Designing a minibinder against ribosomal protein bL9

The target is bL9, a protein of the large ribosomal subunit, from Alphaproteobacteria.

Target sequence: MDVILLERIAKLGQMGETVKVRDGYARNYLLPTGRALRANAANKARFEAERAVLEARNLERKNEAQKVADVLEGKSFIAVRAAGETGQLYGSVAARDVVEILAAEGFNVGRNQVVLHTPIKTVGLHNVELHLHAEVEITIELNVARTKEEAERQAKGEDLTSADAIYGVDEDALRPEDFFNPDADYDLDDETEEAPEASEEAGEDEDK

Starting binder, 68 residues: GEYLEFEIEAEDSKDLIEEVKEVFTNQEIVDEFFYSLYNEVDYDDEEEEYIFVFEANGYSYKVRLRRR

This is the structural model for those sequences.
Amino acid sequence: MDVILLERIAKLGQMGETVKVRDGYARNYLLPTGRALRANAANKARFEAERAVLEARNLERKNEAQKVADVLEGKSFIAVRAAGETGQLYGSVAARDVVEILAAEGFNVGRNQVVLHTPIKTVGLHNVELHLHAEVEITIELNVARTKEEAERQAKGEDLTSADAIYGVDEDALRPEDFFNPDADYDLDDETEEAPEASEEAGEDEDK
Amino acid sequence: GEYLEFEIEAEDSKDLIEEVKEVFTNQEIVDEFFYSLYNEVDYDDEEEEYIFVFEANGYSYKVRLRRR
Repeated sequence: MDVILLERIAKLGQMGETVKVRDGYARNYLLPTGRALRANAANKARFEAERAVLEARNLERKNEAQKVADVLEGKSFIAVRAAGETGQLYGSVAARDVVEILAAEGFNVGRNQVVLHTPIKTVGLHNVELHLHAEVEITIELNVARTKEEAERQAKGEDLTSADAIYGVDEDALRPEDFFNPDADYDLDDETEEAPEASEEAGEDEDK
Repeated sequence: GEYLEFEIEAEDSKDLIEEVKEVFTNQEIVDEFFYSLYNEVDYDDEEEEYIFVFEANGYSYKVRLRRR
């Protein structure tokens, strides 16, 4: 089935593009939710008539995200965490923790706007990507240290981890082999009788 | 276990949209869910249960989808 996208959709394309999709995907999701229209002459004419409104709405959202991005881009945030002598955290810093750190500084960012492939497990300076809008992507710095004083030393270029890897830890595509700490909010199995549903961790397992 | 694991129950495809939106508050995750469901596993709502994996927001999600 050919459909006209009413907004940018990852893996499909941009607003206004006509794309071929599976019938089930269109009939059960894209069309009922208003994410797309069937690609026919009437709907192409309708889309073109409404394009300016749709583009203006997207631009408004993009501009709001850009205002936040202009303040956040390249900014450094301190995360004080317990760690051993080698700089290994006793826990980790997950996307949820980043949201909380940003909220403490007055920035409301959704959990799903934080791109963190692996929880952070070491002290040091870490780049964290934020997708504030489909067209607004920025990078912030998360300064993870044992104390605020150590964070200030790290900001001046002091390396506080002996295991800080040669792997260019600032690359967003890195896949550290010691990854996959189950500390992320959505990574818990509630059926496994792990920690009780303590509200702060929001470790909500759906089943197991 | 390298997945964020979820169980979702729904009566039909319309109910499923609402249930998924309740579980995942971010539209990009909802989009990736339904992309995988209908393009990668070729979901048929007559099936009682599906288990599938999708990726979004730098995480892998494992979903057990049951018909209510």

The site centers on the target's helical residues G24, Y25, N28 and Y29, bordered by charged loop residues such as K11, R22 and R35. The binder meets it mainly with helix 2. All structures and outcomes here are computed, with designs judged at the modelled interface, and none is measured. Each step makes substitutions in the parent, the best binder so far, and is compared with it.

1. Q: What happens with E5Y in strand 1 and F34V in helix 2?

A: The pair is predicted to diminish binding. Binder E5 has no steady contact, while F34 rests against target Y29. Valine may be too short to replace that ring, though the variant cannot be placed reliably. The parent stays.

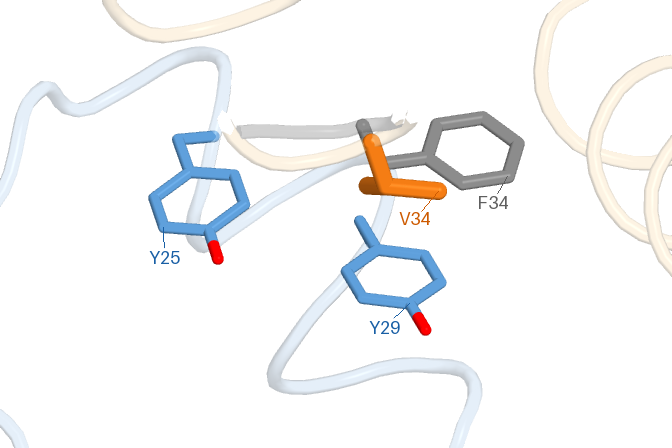
F34V overlaid on the parent's pose near target Y25 and Y29, with the old side chain gray, the new one orange and target residues blue. The close-ups each come from a single predicted structure, whose polar contacts are dashed; the text goes by what most predictions agree on, which may be fewer bonds.

2. Q: How do Y38N in helix 2, D42N in the following loop and Y59F in strand 3 fare?

A: The calculation strongly disfavors them. Binder Y38 lies across target G24, Y25, N28 and Y29, D42 forms a salt bridge with target R22, and Y59 grazes target L116. With no trustworthy pose, the lost ring and lost charge are both suspects. The parent is kept.

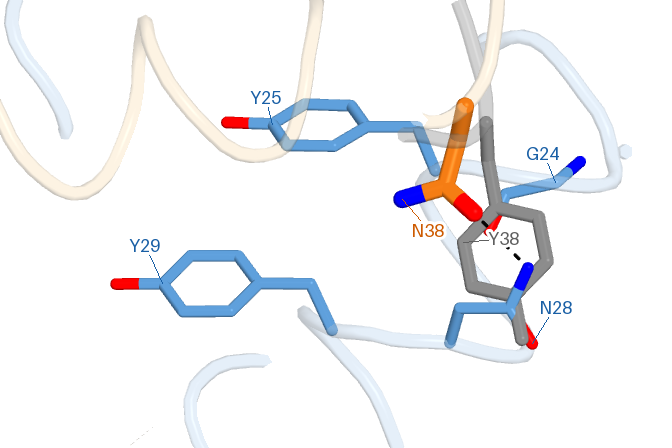
Y38N with target G24, Y25, N28 and Y29.

3. Q: Suppose F34V is paired with Y38E?

A: This is predicted to diminish binding sharply, so the parent stands. Both binder rings that touch target Y29 are gone, and no convincing complex emerges. Charged glutamate is probably a poor substitute for tyrosine's broad, flat face.

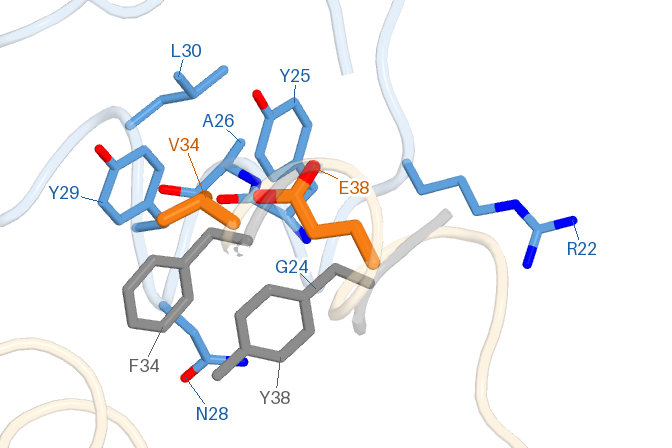
Y38E and F34V overlaid on the parent's pose near target G24, Y25, N28 and Y29.

4. Q: What about E7Y in strand 1 with F34D?

A: These are heavily disfavored by the calculation and dropped. Binder E7 has no consistent partner, so suspicion falls on position 34. Aspartate would be costly to bury against target Y29, although the placement is too uncertain to confirm this.

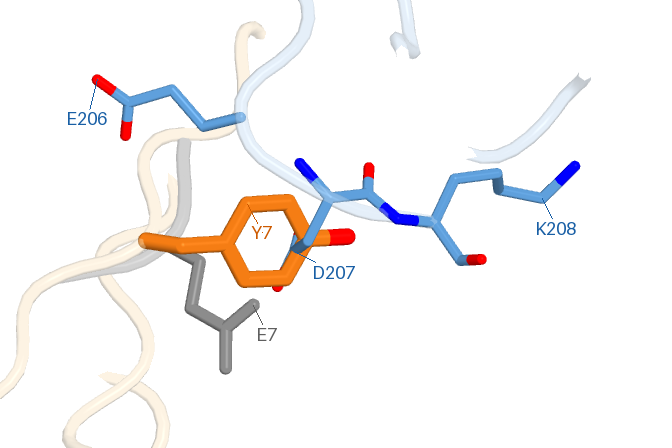
E7Y overlaid on the parent's pose near target E206, D207 and K208.

5. Q: What comes of T25G in a loop, with E28D and E32L in helix 2?

A: The trio is predicted to boost binding and becomes the parent. The pose shifts, and binder D28 forms a salt bridge with target R8, where E28 had no steady partner. L32 gives up glutamate's salt bridge to target K11 but packs against both A10 and K11, plausibly using the lysine's hydrocarbon stem. Binder G25 only brushes target N112, whereas threonine also brushed R111. No single substitution can claim the gain.

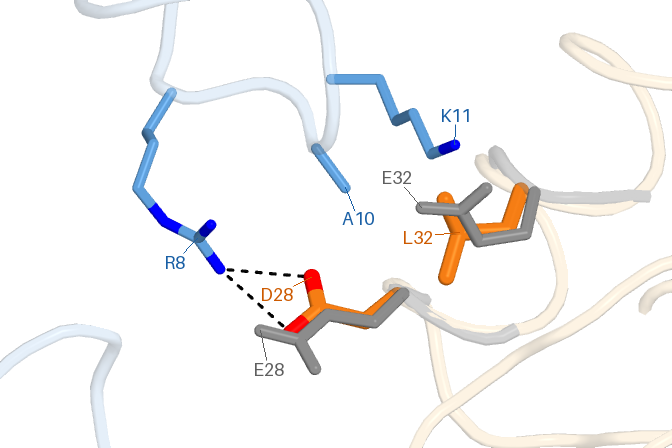
E32L and E28D with target R8, A10 and K11, the old binder overlaid on the new pose.

6. Q: Where do N26F, just before helix 2, and V30T, within it, lead?

A: They are predicted to diminish binding greatly, and the parent remains. Binder N26 hydrogen-bonds to the backbone of target N112, which a phenylalanine side chain cannot do. Threonine adds polarity where V30 meets target Y29. Either could explain why the model finds no dependable pose.

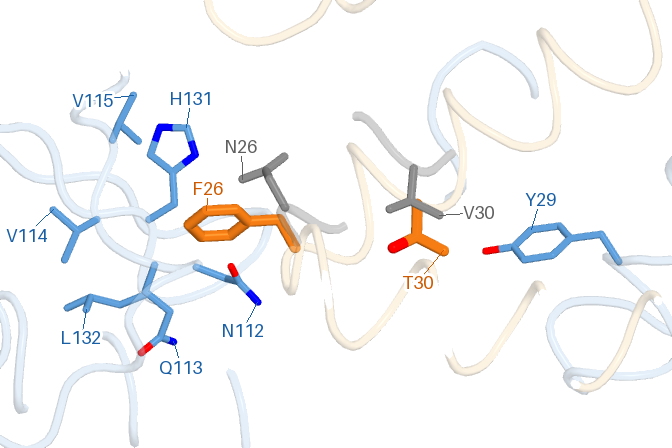
N26F and V30T with target Y29, N112 and neighboring residues.

7. Q: How does the binder respond to L32Y and Y38R?

A: The calculation is firmly against the pair, which is discarded. Tyrosine may crowd target A10 and K11, where leucine fits, while arginine trades the ring at binder position 38 for a positive charge near target R22. The pose is unresolved, so both explanations are tentative.

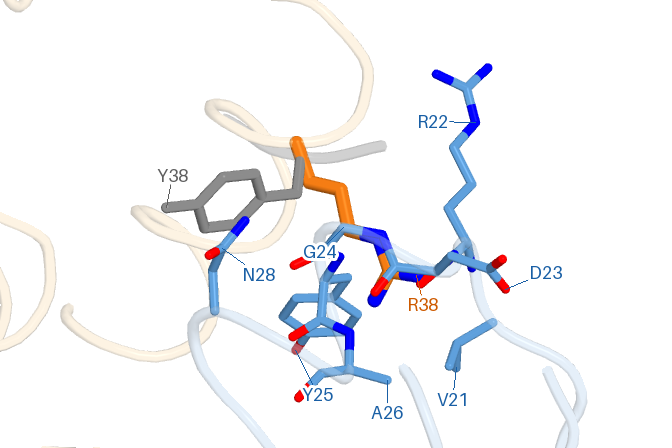
Y38R overlaid on the parent's pose near target R22, G24, Y25 and N28.

8. Q: What follows from N26T, D31E and Y35L?

A: Together they are predicted to diminish binding severely, and none is kept. Binder D31 touches target I9, hydrogen-bonds to Y29 and pairs with R35, an arrangement that longer glutamate might upset. Leucine loses the ring that binder Y35 sets against target K11, L12 and Y25, and threonine may not reach the target N112 backbone. No credible pose is available to separate these effects.

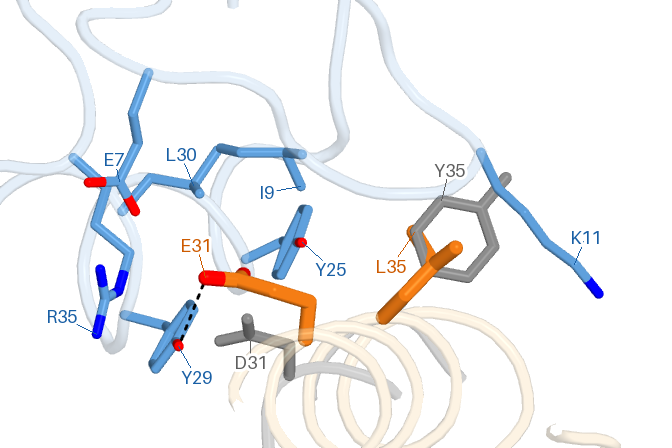
D31E and Y35L with target I9, K11, Y25, Y29 and R35.

9. Q: And L4F in strand 1, combined with L32W and Y38S?

A: This set is strongly disfavored by the calculation, leaving the parent in place. Binder L4 merely skims target H117. The likelier problems are bulky tryptophan beside target A10 and K11, and serine leaving the G24–Y29 patch uncovered, though the variant docks too uncertainly to tell.

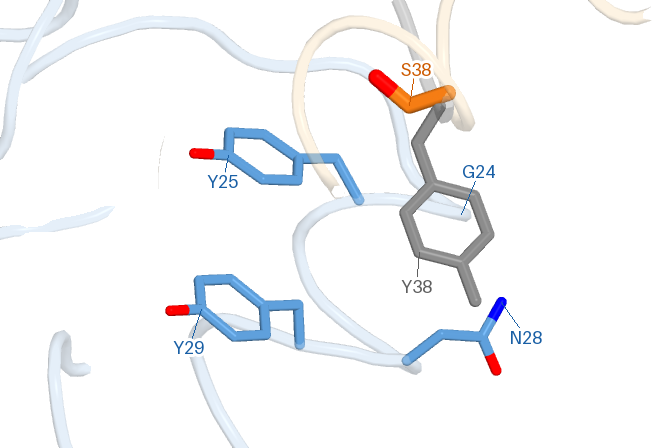
Y38S overlaid on the parent's pose near target G24, Y25, N28 and Y29.

10. Q: What is the effect of V41N, at the end of helix 2, with Y59N?

A: The calculation favors them, and both carry forward. Binder V41 grazes target R22 and Y59 leans on target H117, yet neither asparagine holds a steady contact. Elsewhere, binder N39 gains a hydrogen bond to the R22 backbone and D42 packs against R22. The benefit may be indirect, from the binder settling around that arginine.

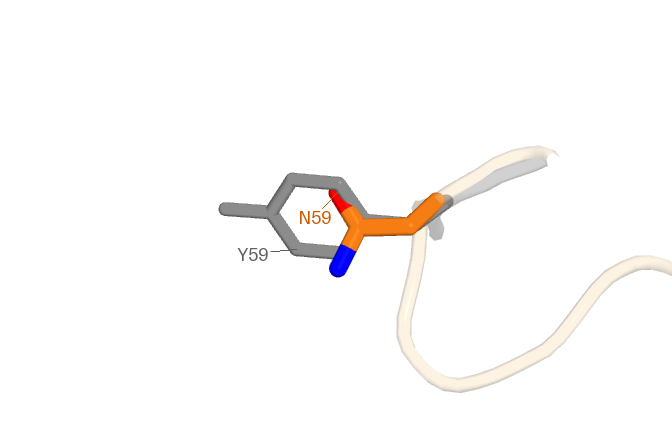
Y59N, with the old binder overlaid on the new pose and no target residue close enough to draw.

11. Q: What do F34W and Y38I do?

A: They are predicted to diminish binding markedly, so the parent holds. Tryptophan enlarges the ring facing target Y29, while branched isoleucine probably covers target G24, Y25 and N28 less well than tyrosine. No firm placement emerges to test either idea.

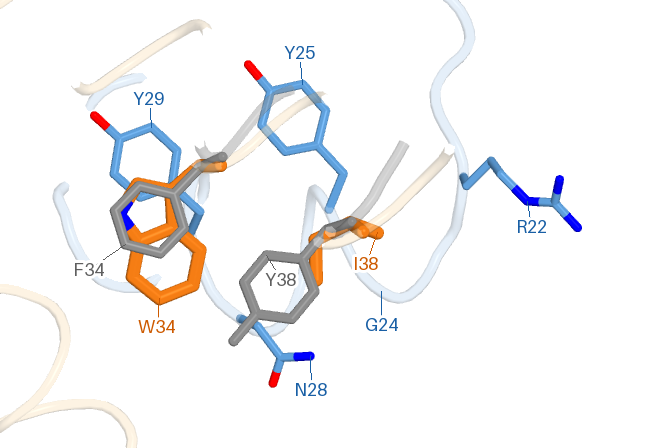
Y38I and F34W overlaid on the parent's pose near target G24, Y25, N28 and Y29.

12. Q: How about V30I with D42G?

A: Predicted binding is essentially unchanged, and the parent is retained. Isoleucine keeps valine's contact with target Y29. Glycine loses the salt bridge and packing with target R22, so that bridge seems dispensable, unless I30 compensates. This makes Y38N the likelier culprit in step 2.

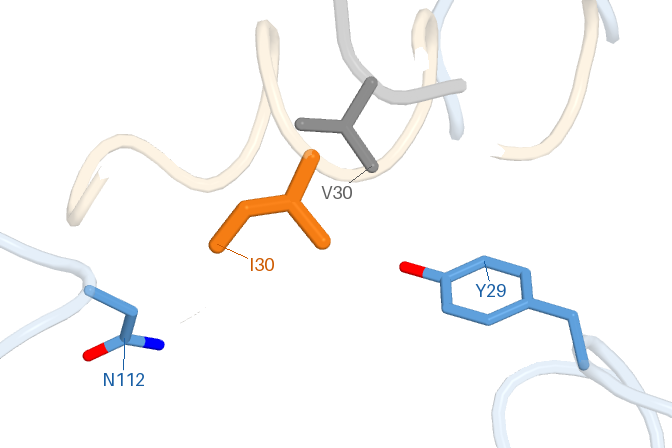
V30I with target Y29 and N112.

13. Q: What if F34W is joined by Y38W?

A: The calculation disfavors this by a wide margin, and neither is adopted. Binder W34 touches target Y25 as well as Y29, and W38 keeps tyrosine's partners. However, binder I17 and V30 lose their packing on target Y29, and D42 its packing on R22. The larger rings seem to prop the interface apart, suggesting that aromatic character alone is insufficient.

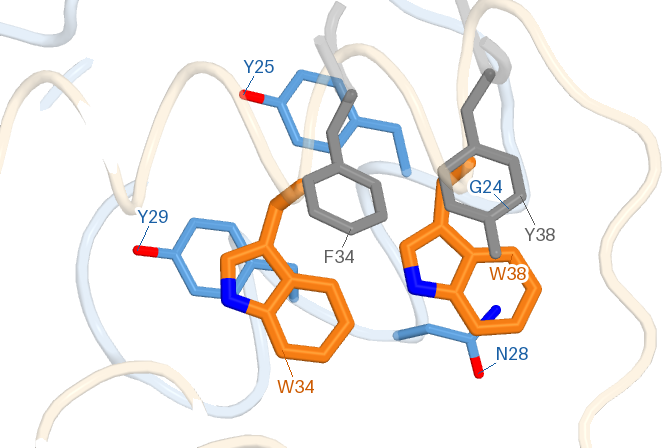
Y38W and F34W with target G24, Y25, N28 and Y29.

14. Q: What results from N39Q in helix 2 and D45P in the loop beyond?

A: The pair is predicted to boost binding and gives the new parent. Like asparagine, binder Q39 packs on target R22 and Y25 and hydrogen-bonds to the R22 backbone. It also reaches target V21, and its own backbone bonds to R22, while binder Y38 regains contact with target Y29. Glutamine's extra length plausibly helps, but P45, which grazes target N28 as aspartate did, might contribute by stiffening the loop.

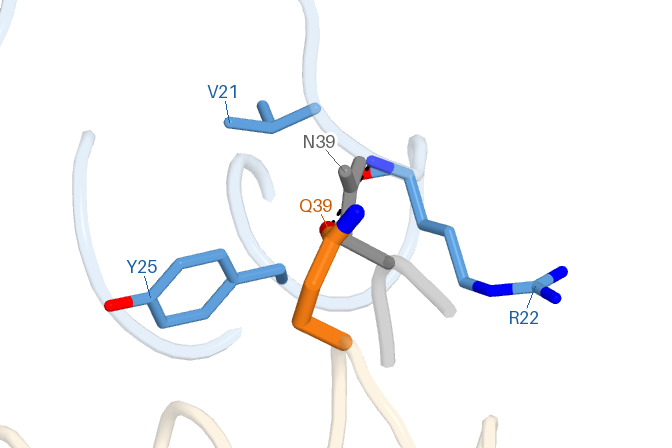
N39Q with target V21, R22 and Y25.

15. Q: What changes with E5Y and, in helix 1, E22Q?

A: The calculation rates the variant about level with the parent, which stays. Binder position 5 has no steady contact either way, and Q22 loses only a glancing touch on target R111. Since E5Y appears tolerated here, F34V is the more probable cause of the predicted loss in step 1.

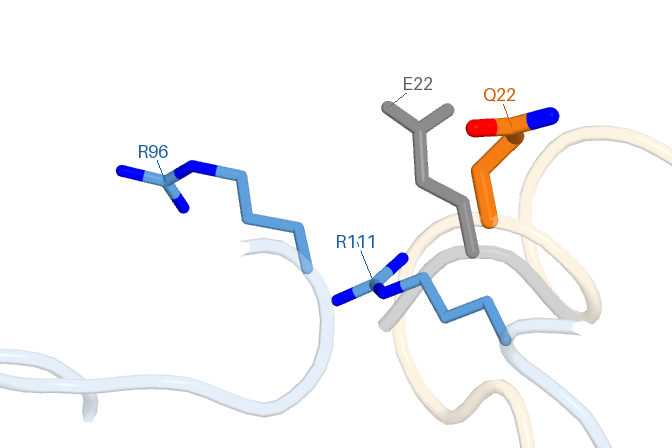
E22Q with target R96 and R111.

The best design is the one from step 14, carrying T25G, E28D, E32L, N39Q, V41N, D45P and Y59N. It is predicted to bind far better than the starting binder, with a confidently modelled interface.

Final sequence: GEYLEFEIEAEDSKDLIEEVKEVFGNQDIVDLFFYSLYQENDYDPEEEEYIFVFEANGNSYKVRLRRR

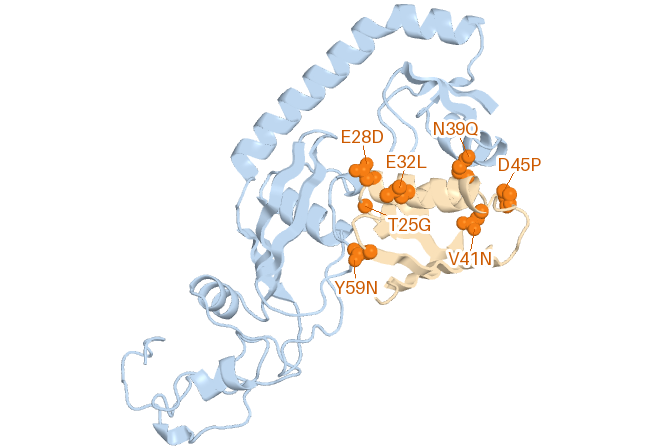
The final complex, with the target pale blue, the binder pale orange and side chains that differ from the start as orange spheres.

What does this target want? The predictions favor a helix that fits closely around target Y25 and Y29, with phenylalanine at binder position 34, tyrosines at 35 and 38, and aliphatic side chains at 17 and 30. Around that core, they favor short acids at 28 and 31 for target R8 and R35, leucine at 32 against target A10 and K11, and glutamine at 39 along target V21 and R22. Asparagine at 26 looks worth keeping, while the charge at 42 appears optional.

Because substitutions come in groups, these preferences are inferences. The clearest warning concerns binder positions 34 and 38: the calculation disfavors every variant that alters either, whether the replacement is smaller, charged or larger.